Reading a minibinder interface on a YdhG-like protein, swap by swap

The surface covered by the binder is a patch of strands and loops, with a helix at its edge, on a YdhG-like domain-containing protein from the Patescibacteria group. It mixes aromatic and methionine side chains with polar and positively charged ones. The binder is a 67-residue miniprotein that meets it with its second and third helices.

Target sequence: MKTYKDINEYIKAIPKEFSPKVKEMREISKKLVPRGVESIKYGMPTIELNGKNFIHFASMKGHLGFYPAPSGIKAVEEELKKKGISFSKGCIRFPYDKPLPVPLITKVIKFRLKEEKSK

Starting binder sequence: MSERERELAAIAEAGAREYARELVDVPDPDEILERAIDRFYDLGGKFDFEAFLIRLFEEIARLRRAQ

The predicted pose of the binder on its target:
């Protein structure tokens, strides 16, 4: 399992054709989670909030993987199915050859933020 | 260590040992990680994921050596 000092080092290490989507997801995350702290966990770009892992994202061979926790995925499950976006219990998979669905990602992150606020 | 903590550790241990057999022939560690995350949630997602992941990679390595 590879380790990285920070997200900048991670971006330098991945294939250059994949880095734009990682950079884009990072910027979306910074905008929506301004109090979030960047780190690397499990070899993945991670945003921490309130001392806990909040979201992860990572470059995979066939897609950008987004890991917003199962509750975040459940919240948009019907939209994912309707749009034909691949997902599992813990991951939403964004193909490299299509634009990131920023409105959907925003819904997921805002749901997770609201969930953390009510804890 | 509490009884609940011991139970969660036992679930993680058994889960890692079982799942390693499914992953021994998967060469890409990023694919292993992605599948491990899904398995973690399938097993309830209450135990220490980092410990689970470390044990999973250790078991895969052990199985690969035991050819």
């Amino acid at each position: 399992m590879k380790t990285y000092k920070d997200i900048n080092e991670y971006i330098k290490a991945i294939p250059k054709e994949f880095s734009p989507k990682v950079k884009e997801m990072r910027e979306i995350s910074k905008k929506l989670v301004p109090r979030g702290v960047e780190s690397i966990k499990y070899g993945m770009p991670t945003i921490e909030l309130n001392g806990k892992n909040f979201i992860h994202f990572a470059s995979m061979k066939g897609h950008l993987g987004f890991y917003p926790a199962p509750s975040g995925i459940k919240a948009v499950e019907e939209e994912l199915k309707k749009k034909g976006i691949s997902f599992s219990k813990g991951c939403i998979r964004f193909p490299y050859d299509k634009p990131l669905p920023v409105p959907l990602i925003t819904k997921v992150i805002k749901f997770r933020l609201k969930e953390e606020k009510s804890k | 260590m509490s009884e609940r903590e011991r139970e969660l550790a036992a679930i993680a241990e058994a889960g890692a040992r079982e799942y390693a057999r499914e992953l021994v022939d998967v060469p890409d560690p990023d694919e292993i990680l992605e599948r491990a995350i899904d398995r973690f949630y399938d097993l309830g997602g209450k135990f220490d994921f980092e410990a689970f992941l470390i044990r999973l990679f250790e078991e895969i390595a052990r199985l690969r050596r035991a050819q």

All structures and binding effects here come from calculation rather than experiment. Each mutant is made from the best design so far and compared with it, and every swap is in the binder.

What happens with aspartate 28 to serine in a loop, aspartate 38 to glutamate in helix 2 and glutamate 50 to tryptophan in helix 3? Prediction: the effect is strongly negative, and the mutant cannot be placed reliably on the target. Beforehand, Asp28 only grazes the target's Lys61, Asp38 hydrogen-bonds to its Ser88, and Glu50 rests against its Tyr42. A longer acid may misalign the hydrogen bond, or tryptophan may be too bulky, but the swaps cannot be judged separately.

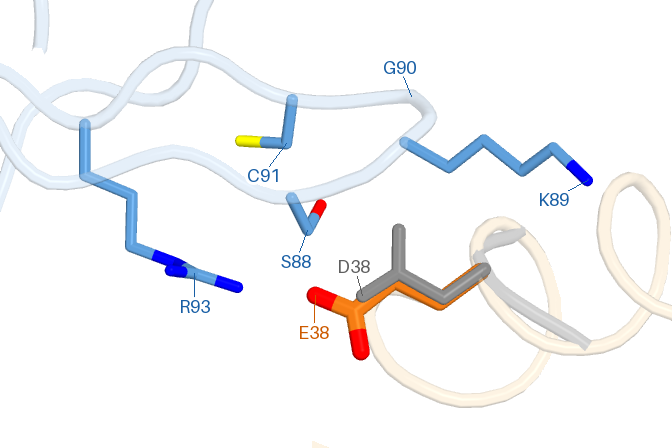
Aspartate 38 to glutamate, laid onto the earlier design's pose near target Ser88, Lys89 and Gly90, with the old side chain gray, the new one orange and target residues blue. The close-ups each come from a single predicted structure, whose polar contacts are dashed; some don't hold up in repeat predictions, and the text doesn't count them.

How does leucine 33 to glutamate, in helix 2, fare alone? Prediction: this is a much poorer predicted binder, with no dependable pose. Leu33 lies against the target's Met44. Glutamate probably pays to shed its water beside that greasy side chain and finds no charge partner in return.

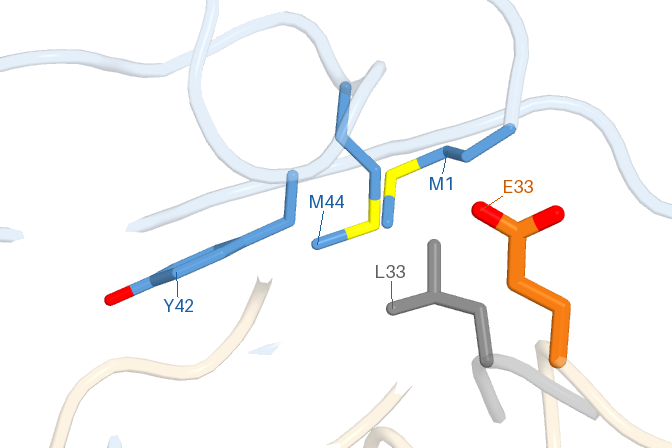
Leucine 33 to glutamate, with target Met1, Tyr42 and Met44.

What of aspartate 30 to serine, aspartate 38 to asparagine and tyrosine 41 to leucine, all in helix 2? Prediction: the effect is large and negative, leaving the binding arrangement uncertain. In the starting design, Asp30 touches the target's Met60, Asp38 bonds to its Ser88, and Tyr41 covers its Pro70, Lys89 and Gly90. The mutant gives up both negative charge and a broad ring, and either loss could matter.

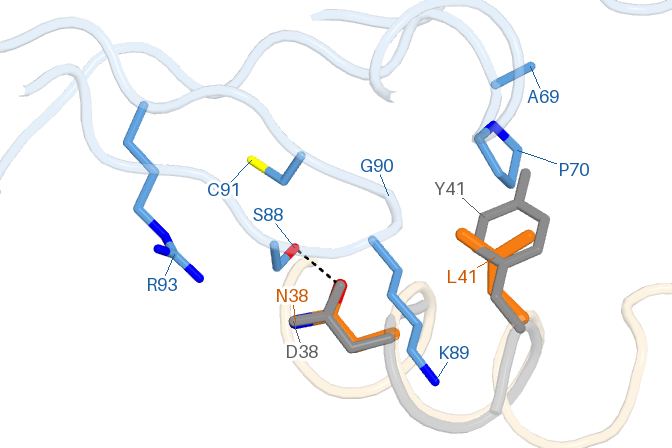
Tyrosine 41 to leucine and aspartate 38 to asparagine, with target Pro70, Ser88, Lys89 and Gly90.

What follows from leucine 33 to phenylalanine, together with the loop swaps proline 27 to glutamate and phenylalanine 47 to isoleucine? Prediction: the mutant is a far better predicted binder and becomes the best design so far, with all three swaps carried forward. Where leucine meets only the target's Met44, Phe33 also reaches its Tyr42 and Met60. Binder Asp30 gains a hydrogen bond to the backbone of target Lys61, and binder Ile37 now touches target Gly90 and Cys91. The ring plausibly fills a hydrophobic patch more fully. Neither loop position makes lasting contact before or after, but those swaps could still contribute through the binder's shape.

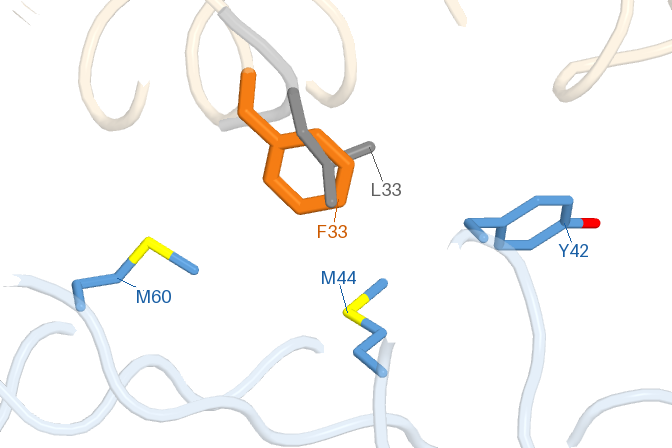
Leucine 33 to phenylalanine, with target Tyr42, Met44 and Met60.

Where do arginine 17 to glutamate in helix 1, lysine 46 to glutamate in a loop and phenylalanine 57 to glutamate in helix 3 lead? Prediction: the effect is positive, and this mutant takes over as the best design so far. None of the old side chains holds a steady contact, and of the new ones only Glu57 does, hydrogen-bonding to the backbone of target Met1. Binder Asp38 picks up target Lys89 and binder Tyr41 picks up target Ala69, while Phe33 loses touch with target Tyr42. The added negative charge may suit this lysine-rich target, though no single swap can take the credit.

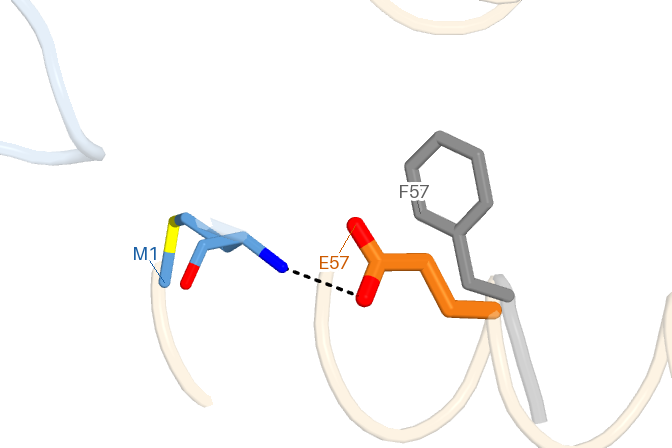
Phenylalanine 57 to glutamate, with target Met1.

How do tyrosine 41 to isoleucine, phenylalanine 49 to isoleucine and glutamate 50 to glutamine work together? Prediction: they make a much poorer predicted binder. Ile41 keeps the target's Pro70 and Lys89 but not its Ala69 and Gly90. In helix 3, both new side chains still meet target Tyr42, although position 50 loses target Met1. Binder Glu34 also comes away from target Tyr67 and Cys91. Smaller branched side chains may cover these surfaces less well than flat rings do.

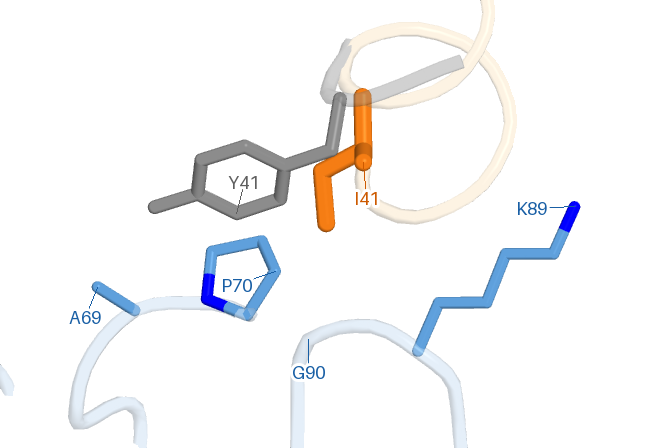
Tyrosine 41 to isoleucine, with target Ala69, Pro70, Lys89 and Gly90.

What does glutamate 34 to valine, in helix 2, do by itself? Prediction: its effect is strongly negative. Glu34 hydrogen-bonds to the target's His63 and Tyr67, forms a salt bridge with its Arg93, and lies against Tyr67 and Cys91. Valine retains only the Cys91 contact. Binder Glu31 takes up a salt bridge with Arg93, yet this does not rescue the mutant, which suggests that the precisely placed hydrogen bonds matter as well as the charge.

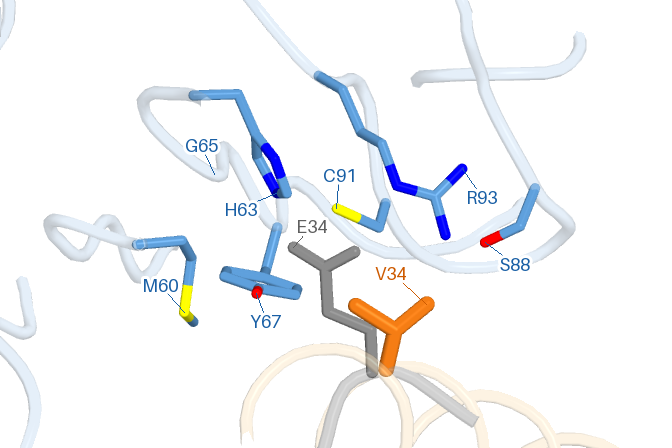
Glutamate 34 to valine, with target His63, Tyr67, Cys91 and Arg93.

And aspartate 42 to glutamate, farther along helix 2? Prediction: the effect is about neutral, and the swap is not kept. The binder's Asp42 forms a salt bridge with the target's Lys89, whereas glutamate simply leans on that lysine. This particular bridge appears dispensable, at least while the position stays acidic.

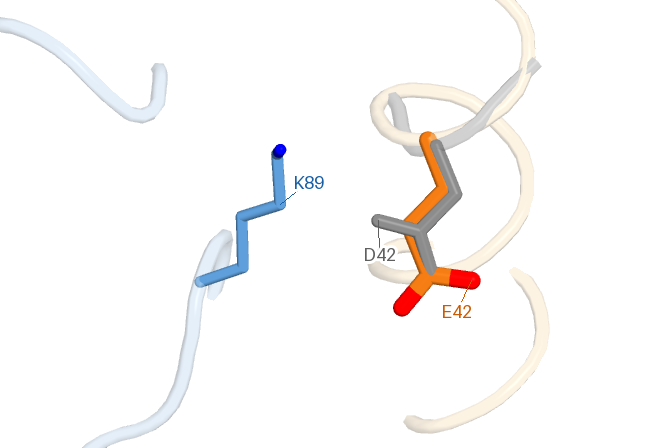
Aspartate 42 to glutamate, with target Lys89.

What comes of glutamate 34 to leucine, aspartate 38 to glutamate and glutamate 50 to tyrosine? Prediction: a far poorer predicted binder results, with no trustworthy placement. Leucine cannot supply Glu34's polar bonds, which may be explanation enough. The other swaps alter Asp38, by now bonded to the target's Ser88 and Gly90 backbone, and Glu50, which touches its Met1 and Tyr42.

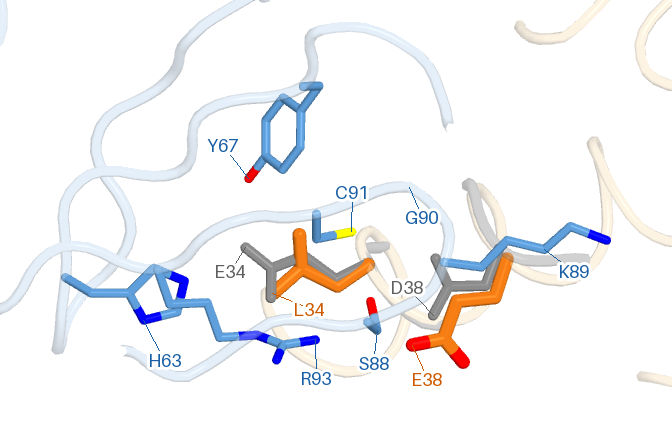
Glutamate 34 to leucine and aspartate 38 to glutamate, laid onto the earlier design's pose, with target His63, Tyr67, Ser88 and Arg93.

What is the effect of glutamate 57 to tryptophan, in helix 3? Prediction: there is essentially none, and Glu57 stays. Tryptophan drops the hydrogen bond to the backbone of target Met1 and finds no lasting contact instead. That bond therefore seems an unlikely source of the earlier gain from introducing three glutamates.

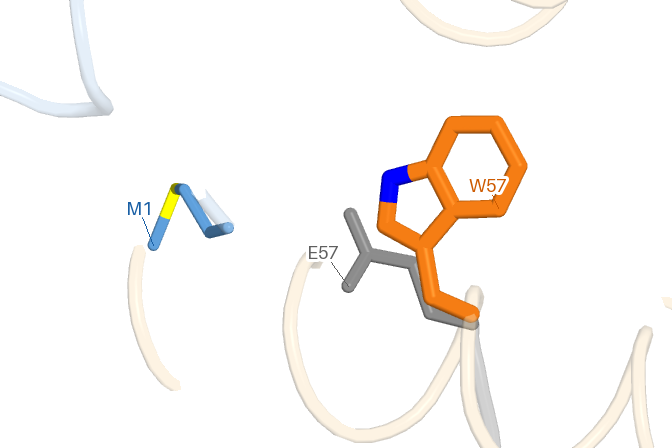
Glutamate 57 to tryptophan, with target Met1.

How does helix 2 respond to isoleucine 37 to phenylalanine, tyrosine 41 to threonine and aspartate 42 to tryptophan? Prediction: the effect is heavily negative, and the model settles on no convincing complex. Ile37 normally nestles against the target's Tyr67, Gly90 and Cys91, where a ring may not fit. Threonine is probably too short to cover what Tyr41 does, and tryptophan cannot form a salt bridge with target Lys89. Their individual shares are unknown.

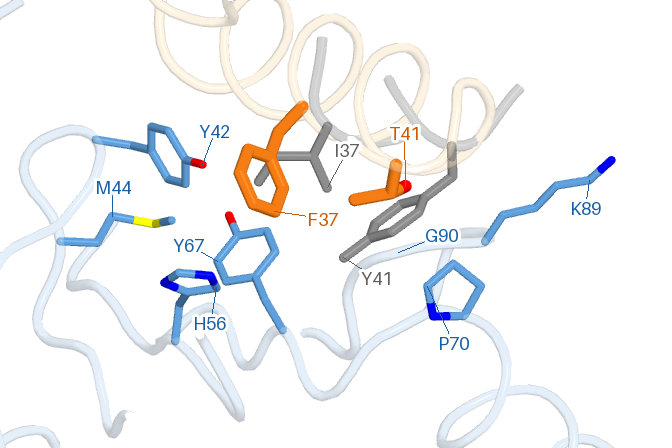
Isoleucine 37 to phenylalanine and tyrosine 41 to threonine, with target Tyr67, Pro70, Lys89 and Gly90.

What about phenylalanine 33 to leucine, glutamate 34 to lysine and aspartate 42 to glycine? Prediction: this mutant is a much poorer predicted binder whose position is unresolved. Leucine replaces the ring lying against target Met44 and Met60. Lysine puts a positive charge where Glu34 pairs with target Arg93, likely turning attraction into repulsion. Glycine removes the partner of target Lys89 and may also loosen the helix.

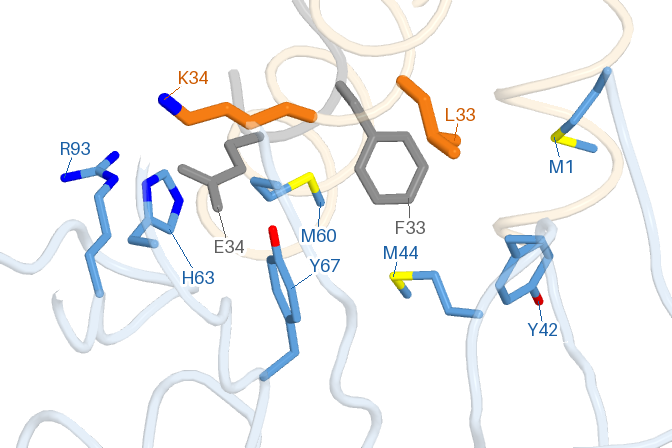
Glutamate 34 to lysine and phenylalanine 33 to leucine, with target Met44, Met60, His63 and Arg93.

What does tyrosine 19 to leucine, in helix 1, bring? Prediction: the effect is positive, and the swap joins the best design so far. Neither side chain makes steady contact with the target. Elsewhere, binder Phe33 regains target Tyr42 and binder Asp38 loses its touch on target Lys89. These small shifts do not clearly explain the gain, which might arise from how the binder's own helices fit together.

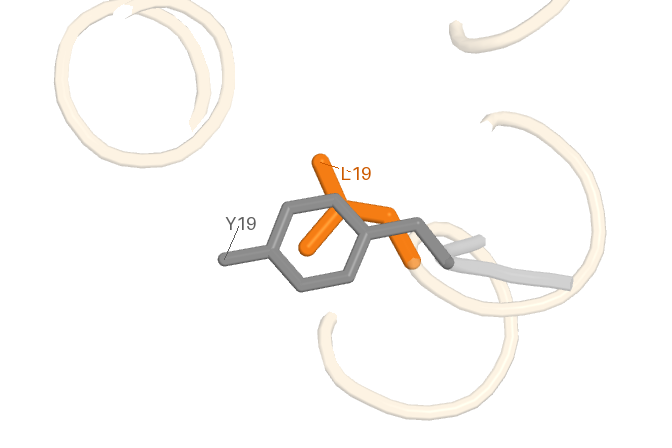
Tyrosine 19 to leucine, with no target residue near enough to be drawn.

How do aspartate 30 to valine, glutamate 34 to histidine and isoleucine 37 to tryptophan turn out? Prediction: together they give a far poorer predicted binder with no reliable pose. Valine's side chain cannot copy Asp30's hydrogen bond to the target's Lys61 backbone, and histidine lacks the negative charge that pairs with its Arg93. Tryptophan may also crowd the space that Ile37 occupies beside target Tyr67.

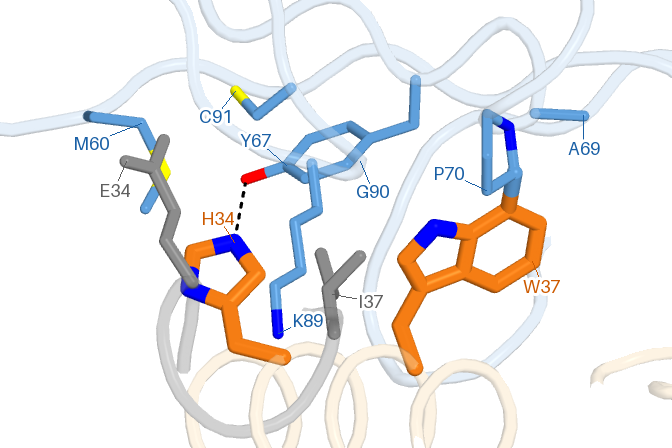
Glutamate 34 to histidine and isoleucine 37 to tryptophan, with target Tyr67, Gly90 and Cys91.

What happens with isoleucine 37 to asparagine, phenylalanine 49 to leucine and glutamate 50 to aspartate? Prediction: the effect is sharply negative, and it is unclear where the mutant would sit. Asparagine brings a polar group to Ile37's largely nonpolar seat, while the other swaps shrink side chains resting on target Tyr42. Binder Glu34 is untouched, so it seems unable to hold the interface alone.

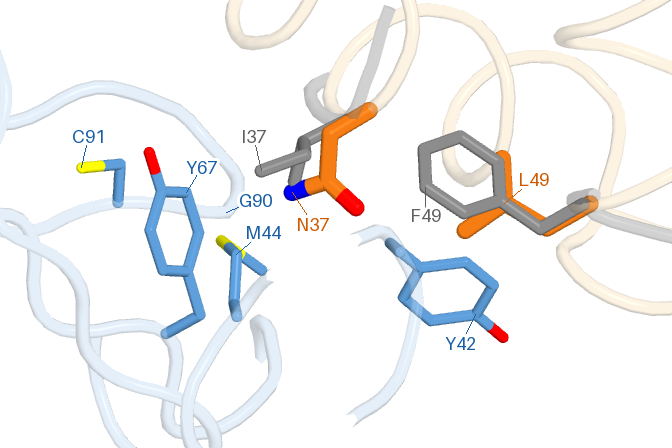
Isoleucine 37 to asparagine and phenylalanine 49 to leucine, with target Tyr42, Tyr67, Gly90 and Cys91.

What of glutamate 34 to phenylalanine, phenylalanine 49 to valine and glutamate 50 to methionine? Prediction: the result is a much poorer predicted binder, lacking a credible placement. A phenyl ring cannot reproduce Glu34's bonds to the target's His63, Tyr67 and Arg93, in keeping with the lone valine swap there. The helix 3 changes beside target Tyr42 may add to the loss.

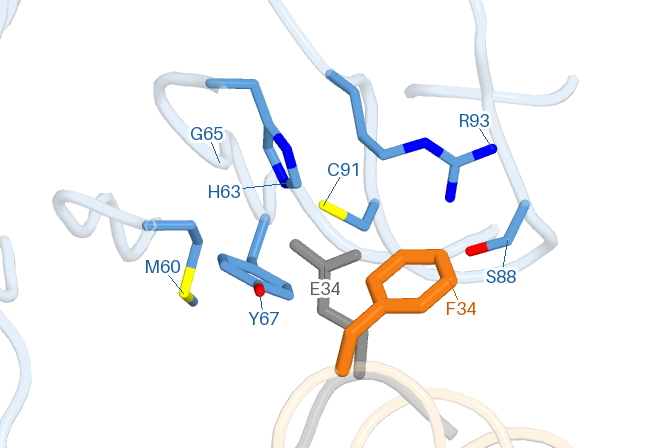
Glutamate 34 to phenylalanine, with target His63, Tyr67, Cys91 and Arg93.

Where do phenylalanine 33 to tryptophan, aspartate 38 to glutamate and phenylalanine 49 to lysine leave the design? Prediction: the effect is strongly negative, with no well-defined complex. Tryptophan may overfill Phe33's place among the target's Tyr42, Met44 and Met60. Glutamate may overshoot Asp38's hydrogen-bond partners, and lysine puts a charge where a ring meets target Tyr42. Any of these could be responsible.

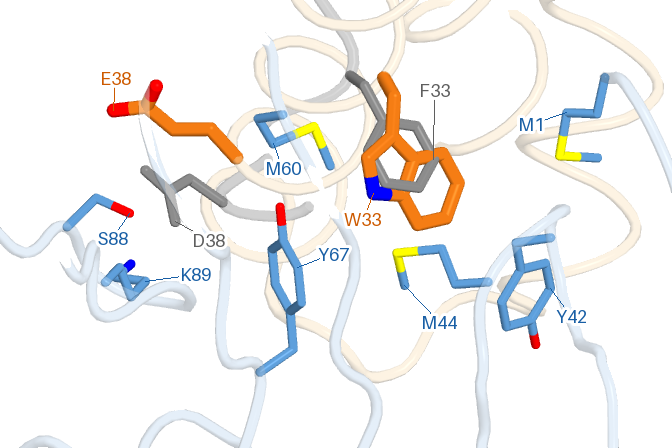
Phenylalanine 33 to tryptophan and aspartate 38 to glutamate, with target Tyr42, Met44, Met60 and Ser88.

The best design overall is the one completed by tyrosine 19 to leucine, and it also carries Glu17, Glu27, Phe33, Glu46, Ile47 and Glu57. It is a far better predicted binder than the start, and its interface is modelled with confidence.

Final binder sequence: MSERERELAAIAEAGAEELARELVDVEDPDEIFERAIDRFYDLGGEIDFEAFLIRLEEEIARLRRAQ

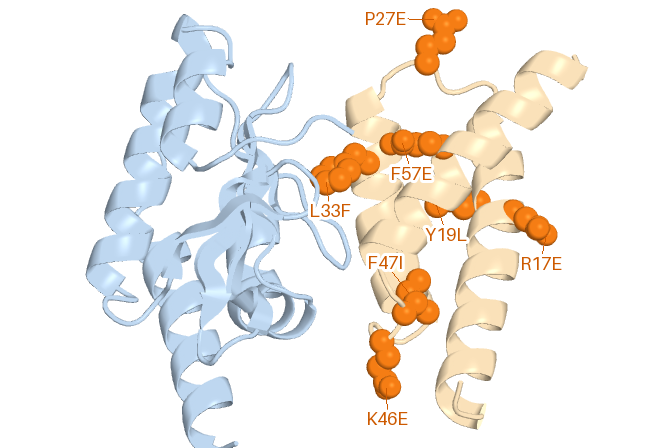
The whole final complex, with the target pale blue, the binder pale orange and the side chains that differ from the start as orange spheres.

For this target, the predictions favor a binder whose helix 2 sets polar anchors beside well-fitted hydrophobic side chains. Single swaps give the clearest evidence: position 34 wants glutamate, bonded to the target's His63, Tyr67 and Arg93, and position 33 wants a nonpolar side chain against its Met44. Phenylalanine there, which also reaches target Tyr42 and Met60, is in the best design.

Combined swaps give less certain support for keeping binder Ile37 against target Tyr67, Gly90 and Cys91, and binder Tyr41 across target Ala69, Pro70, Lys89 and Gly90. The same holds for the short acids Asp30 and Asp38, which bond to the target's loops, and for Phe49 and Glu50 beside its Tyr42. Binder position 42 accepts either acid, position 57 accepts glutamate or tryptophan, and leucine is favored over tyrosine at position 19, away from the interface. The predictions argue against an acid at 33 or losing the acid at 34 and, more tentatively, against bulky or polar replacements at 37 and giving up the rings at 41 and 49.